# Tuning a helical minibinder against a bacterial cupin

An isoleucine flanked by two tyrosines marked the binding site on the target, a bacterial cupin type-2 domain-containing protein. Its strand led into a loop rich in prolines and aromatic rings. All structures and binding effects described here were computed, and none was tested by experiment.

Target sequence: MAVEHWNEAEKGPLTEEAMRRMLEERGYIVNRYIYPPGTYFPPHIHDVDKIDGVLAGRFNLEMGGNTVILEVGDTLVIPKGAVHSANVVGNESVISLDAIRYY

Starting binder: SEEEEKKEVKELAENIKNQVKSYQEKARRKIRRYEREGSEEAKRKVKILRIALILLKIIYALANLVKTLEQVRALQRVFQAVMNIILLL

Modelled complex:
């Protein structure tokens, strides 16, 4: 798993608009979601390529036997068909940019 | 403050509605796939997914009616249960 960290020297200040623009430039359709404390996504797959981008909170993600915690400014590619699970860490909500690409 | 709570309730309710739309699409895609398979197990999954679609429609309507953080958080827990059913099928 390759977590990409937001680099302000390269991309400027982190904002929702800046991350959305980066993801859209990569060809993704982006939706914004809020995941409150206690949110859990059981092991599942998607039939599309996906990127999870985190704007707030801490988001634990398990994929391929590896576990990472996505923090503010982090993005992670979730390939089509990859089994993964996720949960919100702690008592702060996660604000996520959920990017999908059909092809 | 009271104004901050109202803003948060509205934001969380809108978030639930957006997620409902996403999971309705996921459920519909799964229904189409299982209908093509046609096995007895696939038929049972279709029945469950159609019930989930009804529950999502109700959750969407309730999201327009919530007024307090307690109400929207309760609705989120109900949505989480339906979402998990759809993801696991």
């Amino acid at each position: 798993m390759a977590v990409e960290h937001w680099n302000e020297a390269e991309k400027g200040p982190l904002t929702e608009e800046a991350m959305r623009r980066m993801l859209e430039e990569r060809g993704y359709i982006v939706n914004r979601y809020i995941y409150p404390p206690g949110t859990y996504f059981p092991p599942h797959i998607h039939d599309v390529d996906k990127i999870d981008g985190v704007l707030a909170g801490r988001f634990n993600l398990e994929m391929g036997g590896n576990t990472v915690i996505l923090e503010v400014g982090d993005t992670l590619v979730i390939p089509k068909g990859a089994v993964h699970s996720a949960n919100v860490v702690g008592n702060e909500s996660v604000i996520s940019l959920d990017a999908i690409r059909y092809y | 403050s009271e104004e901050e709570e109202k803003k948060e309730v509205k934001e969380l309710a809108e978030n639930i509605k957006n997620q409902v739309k996403s999971y309705q699409e996921k459920a519909r895609r799964k229904i189409r796939r299982y209908e093509r398979e046609g096995s007895e197990e696939a038929k049972r999954k279709v029945k469950i997914l159609r019930i989930a679609l009804i529950l999502l429609k109700i959750i969407y309507a309730l999201a327009n009616l919530v007024k307090t953080l307690e109400q929207v958080r309760a609705l989120q827990r109900v949505f989480q249960a339906v979402m998990n059913i759809i993801l696991l099928l």

Binder helix 1 lay along target R32, Y33 and I34 and reached H46 and D47. Helix 3 covered the target loop from P36 to H44.

## Trial 1: N15S

Binder N15, on helix 1, rested against target Y33 and I34 and hydrogen-bonded to the I34 backbone. With serine, predicted affinity was higher, and the mutation was kept. S15 retained both interactions with I34. Binder N18, Q19 and Q80 gained contacts with target Y33, Y35 and Y40, respectively, while binder E11 left R32 and I34, and binder L87 left F41. The smaller side chain may have let the helices settle differently.

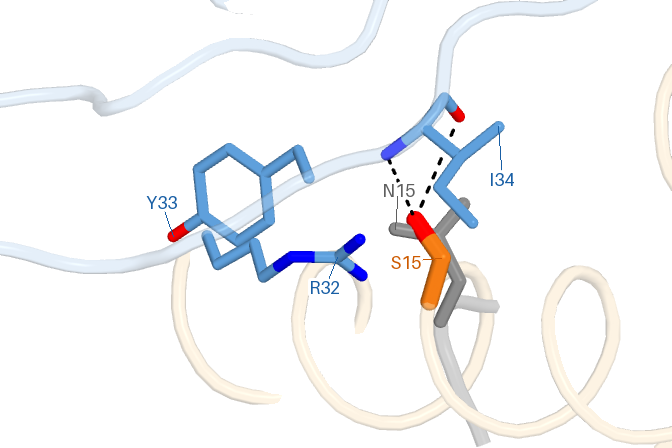
N15S, with the old side chain gray, the new one orange, and target R32, Y33 and I34 blue. Each close-up shows one of several predicted models, with close polar atoms joined by dashes; the discussion ignores those that don't recur across predictions.

## Trial 2: E25D

Binder E25, on helix 1, only grazed target Y102. Shortening it left predicted affinity essentially unchanged, so E25 stayed. D25 had no lasting contact, suggesting a peripheral position, although binder K26 gained a hydrogen bond to the target I45 backbone.

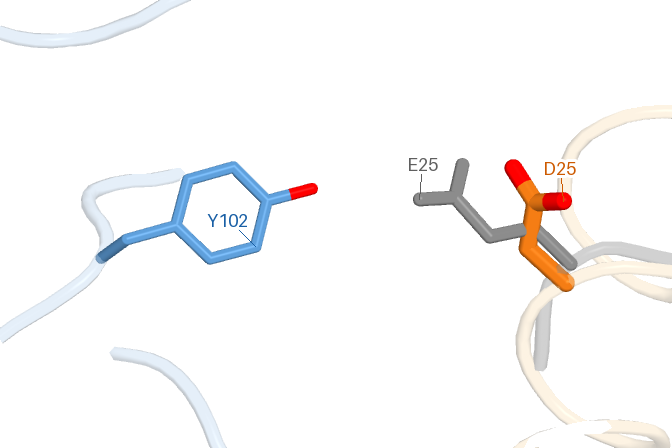
E25D beside target Y102.

## Trial 3: Q19I

Binder Q19, on helix 1, lay against target Y33 and Y35. Isoleucine gave lower predicted affinity and was dropped. It touched the same tyrosines, and binder L87 regained target F41, so the contacts did not explain the loss.

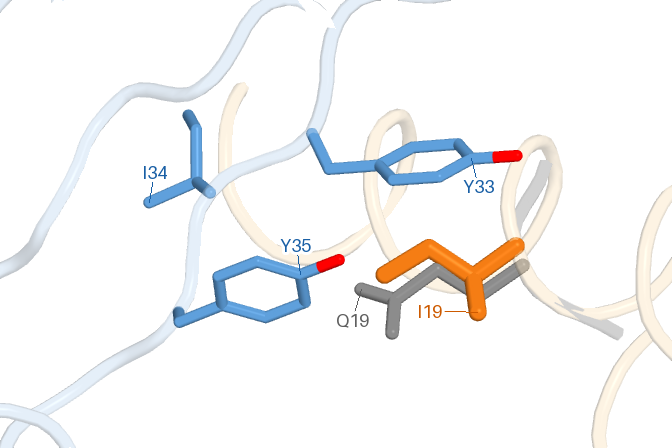
Q19I with target Y33, I34 and Y35.

## Trial 4: Q76Y

On helix 3, binder Q76 touched target P36. Predicted affinity rose with tyrosine, which joined S15 in the best design so far. Y76 covered both P36 and T39, plausibly because a flat ring packs well against proline. Binder L12 also reached P36, binder Q80 reached T39, and binder Q19 gained a hydrogen bond to the target I34 backbone.

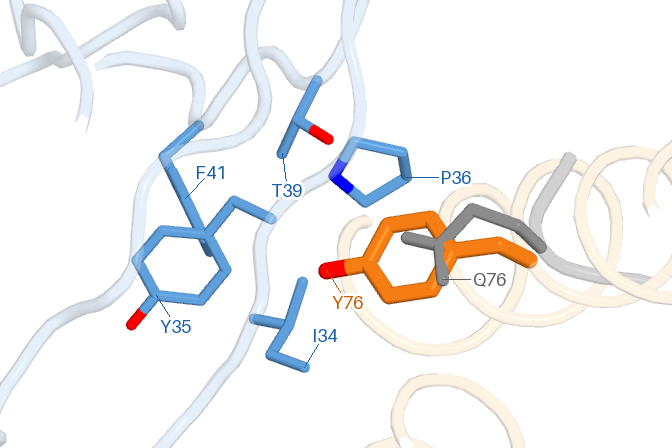
Q76Y near target Y35, P36 and T39.

## Trial 5: L87K

Binder L87, near the end of helix 3, leaned on target H44. Lysine made predicted affinity far lower and was discarded. K87 nevertheless touched target F41 and H44 and hydrogen-bonded to H44. Partly burying a charge may have cost more than that bond returned.

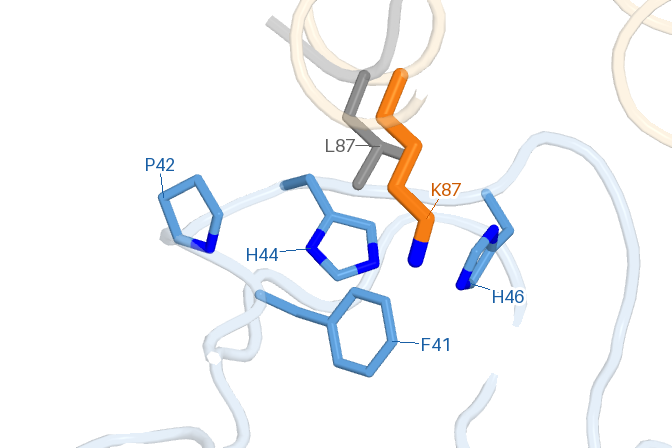
L87K among target F41, P42, H44 and H46.

## Trial 6: L12I/S15I/L88A

Binder L12 touched target I34 and P36, S15 bonded to the I34 backbone, and L88 met target P42. Predicted affinity fell sharply, and the set was dropped. The binder could not be placed reliably, leaving its contacts unknown. Crowding at position 15 was one possible cause, but no mutation was isolated.

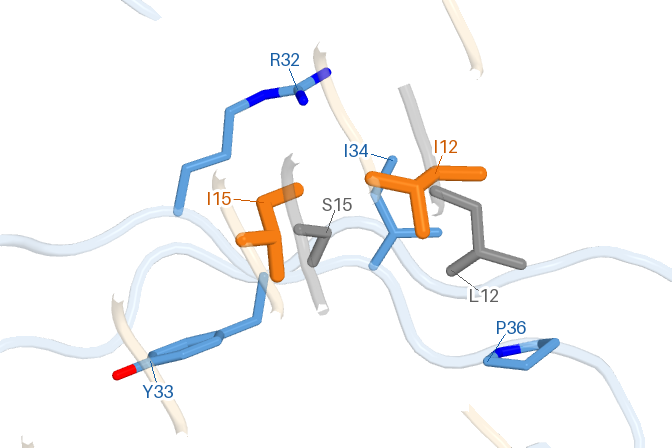
S15I and L12I with target R32, Y33, I34 and P36.

## Trial 7: Q19F

Binder Q19 now combined packing against target Y33 and Y35 with its bond to the I34 backbone. Predicted affinity was far lower with phenylalanine, so glutamine remained. F19 met both tyrosines but lacked the hydrogen bond, suggesting that aromatic packing could not replace the amide.

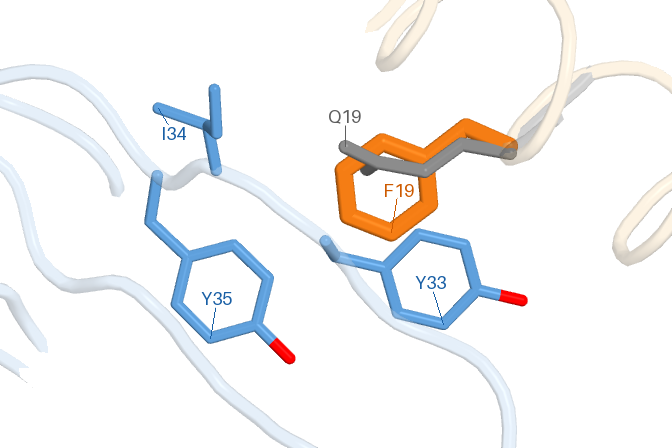
Q19F beside target Y33, I34 and Y35.

## Trial 8: L12R/Q19S/Y76H

Binder L12 contacted target I34 and P36, Q19 spanned target Y33 to Y35, and Y76 covered target P36 and T39. The combination had much lower predicted affinity and was set aside. In a shifted pose, R12 met target P37, S19 kept only the backbone bond, and H76 touched target P36, G38 and T39, hydrogen-bonding to T39 and the P37 backbone. Binder S15 lost I34, and binder R29 lost its salt bridge to target D47. The new contacts apparently could not repay those losses.

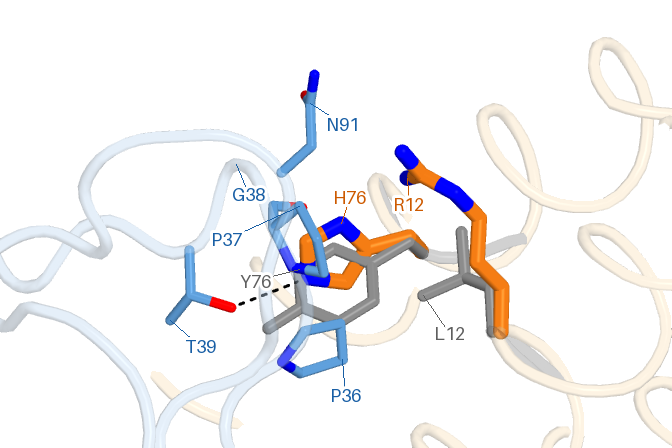
Y76H and L12R near target P36, P37, G38 and T39, with the old binder laid onto the new pose.

## Trial 9: E11V/Q19L/Q80F

Binder E11 brushed target I34, while Q19 and Q80 bonded to the backbones of target I34 and Y40 and packed nearby. These hydrophobic replacements lowered predicted affinity greatly and were not kept. V11 remained marginal, L19 touched target Y33 and Y35, and F80 met target P36 and T39, which binder L12 and Y76 respectively lost. Removing both amides probably hurt, even though Y76 gained a bond to the I34 backbone.

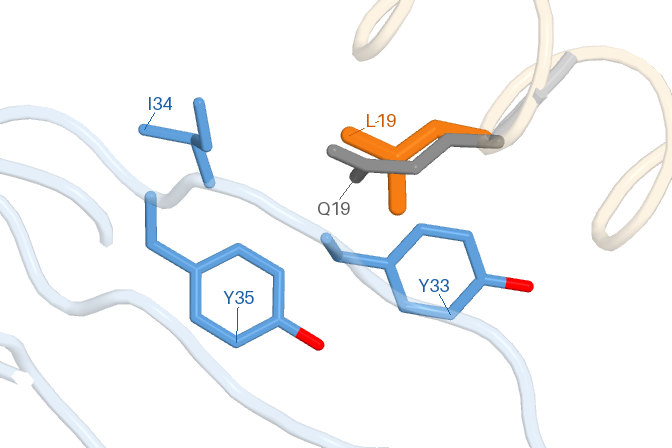
Q19L with target Y33, I34 and Y35.

## Trial 10: L12I/S15A/N84F

Binder L12 and S15 held target I34, L12 also touched P36, and binder N84 rested on target P42. Predicted affinity was far lower, and all three mutations were dropped. No dependable bound arrangement emerged. Losing the serine hydroxyl, branching at position 12 or adding bulk at 84 could each have contributed.

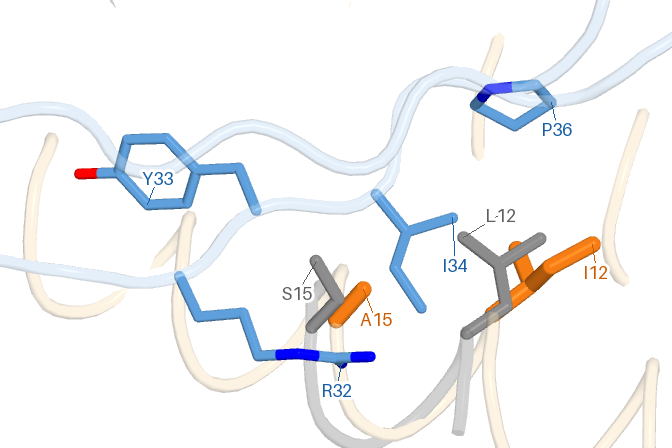
S15A and L12I near target R32, Y33, I34 and P36.

## Trial 11: L88M

Binder L88, at the tip of helix 3, touched target P42. Methionine made little difference to predicted affinity, and leucine stayed. M88 had no persistent target contact, which suggested that this packing contributed little.

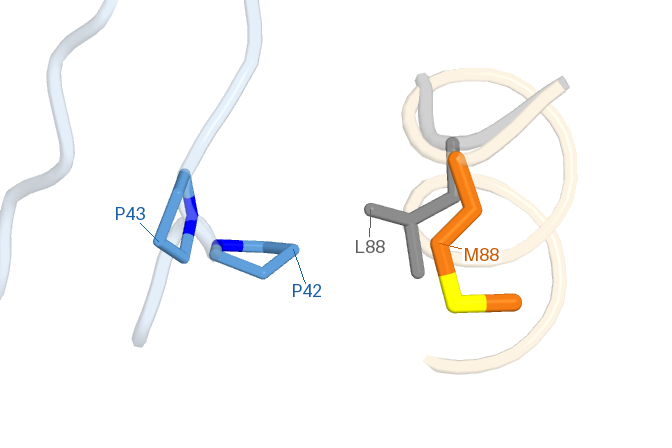
L88M beside target P42 and P43.

## Trial 12: Y76L

Binder Y76 lay across target P36 and T39. With leucine, predicted affinity dropped steeply, so tyrosine was retained. L76 reached only P36, and binder Q19 lost its bond to the target I34 backbone. Glutamine at 76 had shown the same pattern, implying that the ring's shape and reach mattered more than hydrophobicity alone.

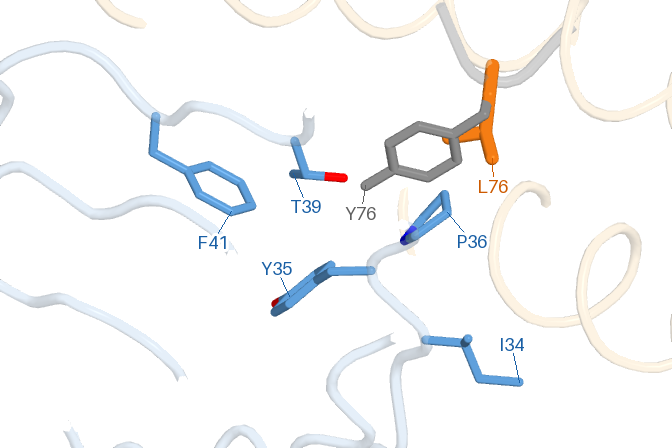
Y76L near target Y35, P36 and T39.

## Trial 13: Q19I

This mutation was repeated with Y76 present, where binder Q19 bonded to the target I34 backbone besides touching Y33 and Y35. Predicted affinity was far lower, and Q19 stayed. I19 preserved only the packing. The penalty exceeded that in trial 3, perhaps because there was now a hydrogen bond to lose.

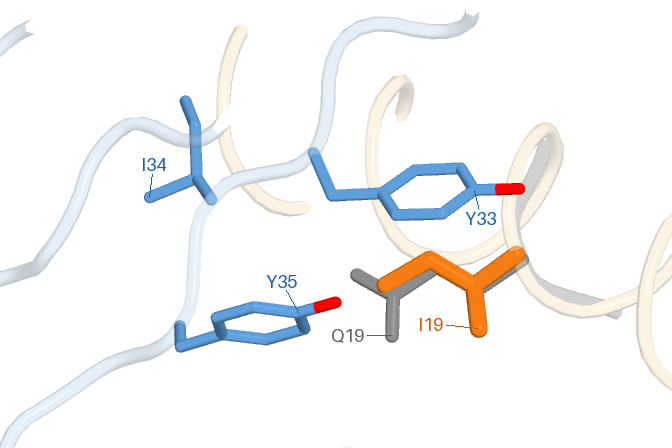
Q19I against target Y33, I34 and Y35.

## Trial 14: R29N/R33V/Y76R

Binder R29 formed a salt bridge with target D47, binder R33 skimmed D47, and binder Y76 covered target P36 and T39. Much lower predicted affinity ruled this set out. The binder's placement was too uncertain to assign contacts. Removing the charge pair and the ring together may have weakened separate parts of the interface.

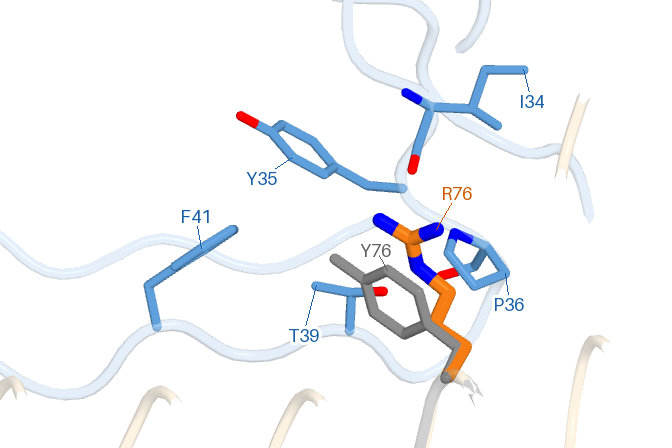
Y76R near target Y35, P36 and T39, with the variant laid onto the earlier design's pose.

## Trial 15: N18D/K26Q/L65V

Binder N18 was by now only lightly touching target Y33, K26 hydrogen-bonded to target H46, and L65, on helix 2, had no regular target contact. Predicted affinity was higher, and this became the best design so far. D18 packed against Y33, Q26 only grazed H46, and V65 stayed out of the interface. Firmer packing or a more negative helix near target R32 might have helped, but no single mutation could be credited.

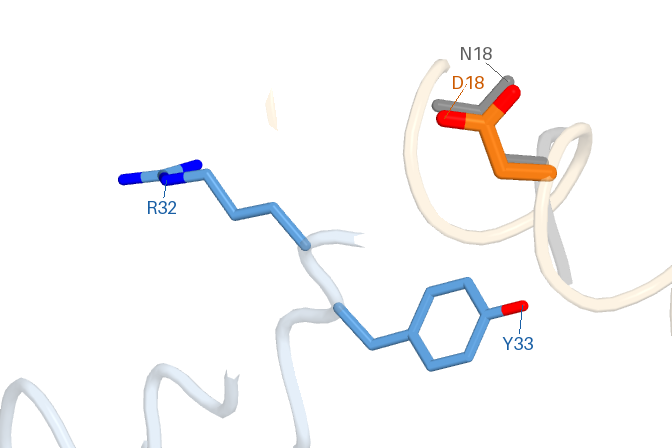
N18D beside target R32 and Y33.

## Trial 16: Q80L

Binder Q80, on helix 3, touched target T39 and hydrogen-bonded to the Y40 backbone. Leucine lowered predicted affinity and was not adopted. L80 kept the T39 contact without the bond, pointing to the amide as the useful feature.

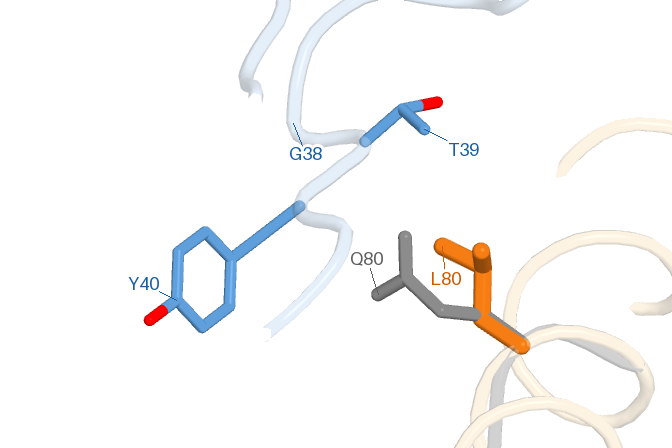
Q80L with target G38, T39 and Y40.

## Trial 17: E11D

Binder E11 made only glancing contact with target I34. Predicted affinity was about the same with aspartate, so E11 remained. D11 was equally marginal, consistent with a position at the rim of the site.

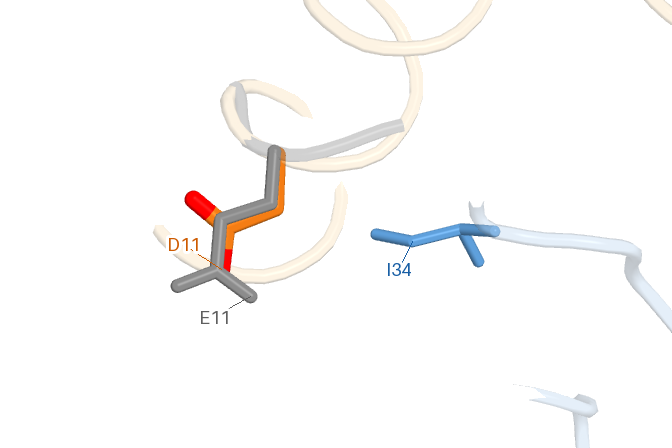
E11D beside target I34.

## The final design

The best design overall came from trial 15 and carried N15S/N18D/K26Q/L65V/Q76Y. Its predicted affinity was far higher than the starting binder's, and its interface was modeled with confidence.

Final binder: SEEEEKKEVKELAESIKDQVKSYQEQARRKIRRYEREGSEEAKRKVKILRIALILLKIIYALANVVKTLEQVRALYRVFQAVMNIILLL

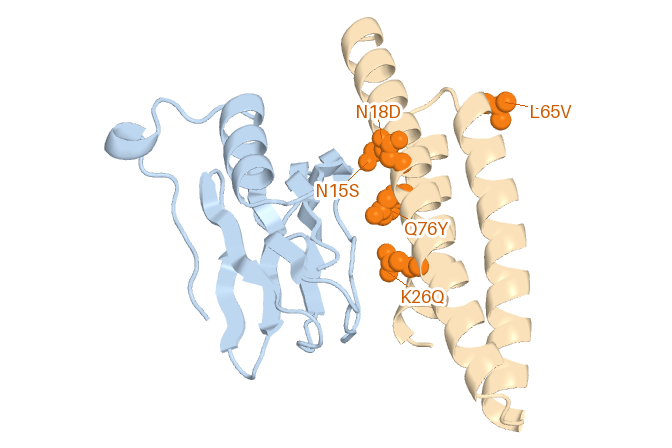
The final complex, with the target pale blue, the binder pale orange, and side chains that differ from the start as orange spheres.

## What this target wants from a binder

The predictions favored polar side chains that reached the target's backbone: a small serine at binder position 15 and glutamine at 19 for target I34, and glutamine at 80 for target Y40. They also favored tyrosine at binder 76 across target P36 and T39, and leucine over lysine at 87 beside target H44. Binder D18, Q26 and V65 were supported only as a group.

The favored interface retained binder L12 on target I34 and P36, R29 paired with target D47, M83 on target F41 and N84 on target P42, although none was tested alone. Binder positions 11, 25 and 88 tolerated conservative changes.

The predictions argued against trading backbone-bonding amides for hydrophobic groups, giving up the tyrosine at 76, or placing a positive charge at 87, even when the replacement still touched the target.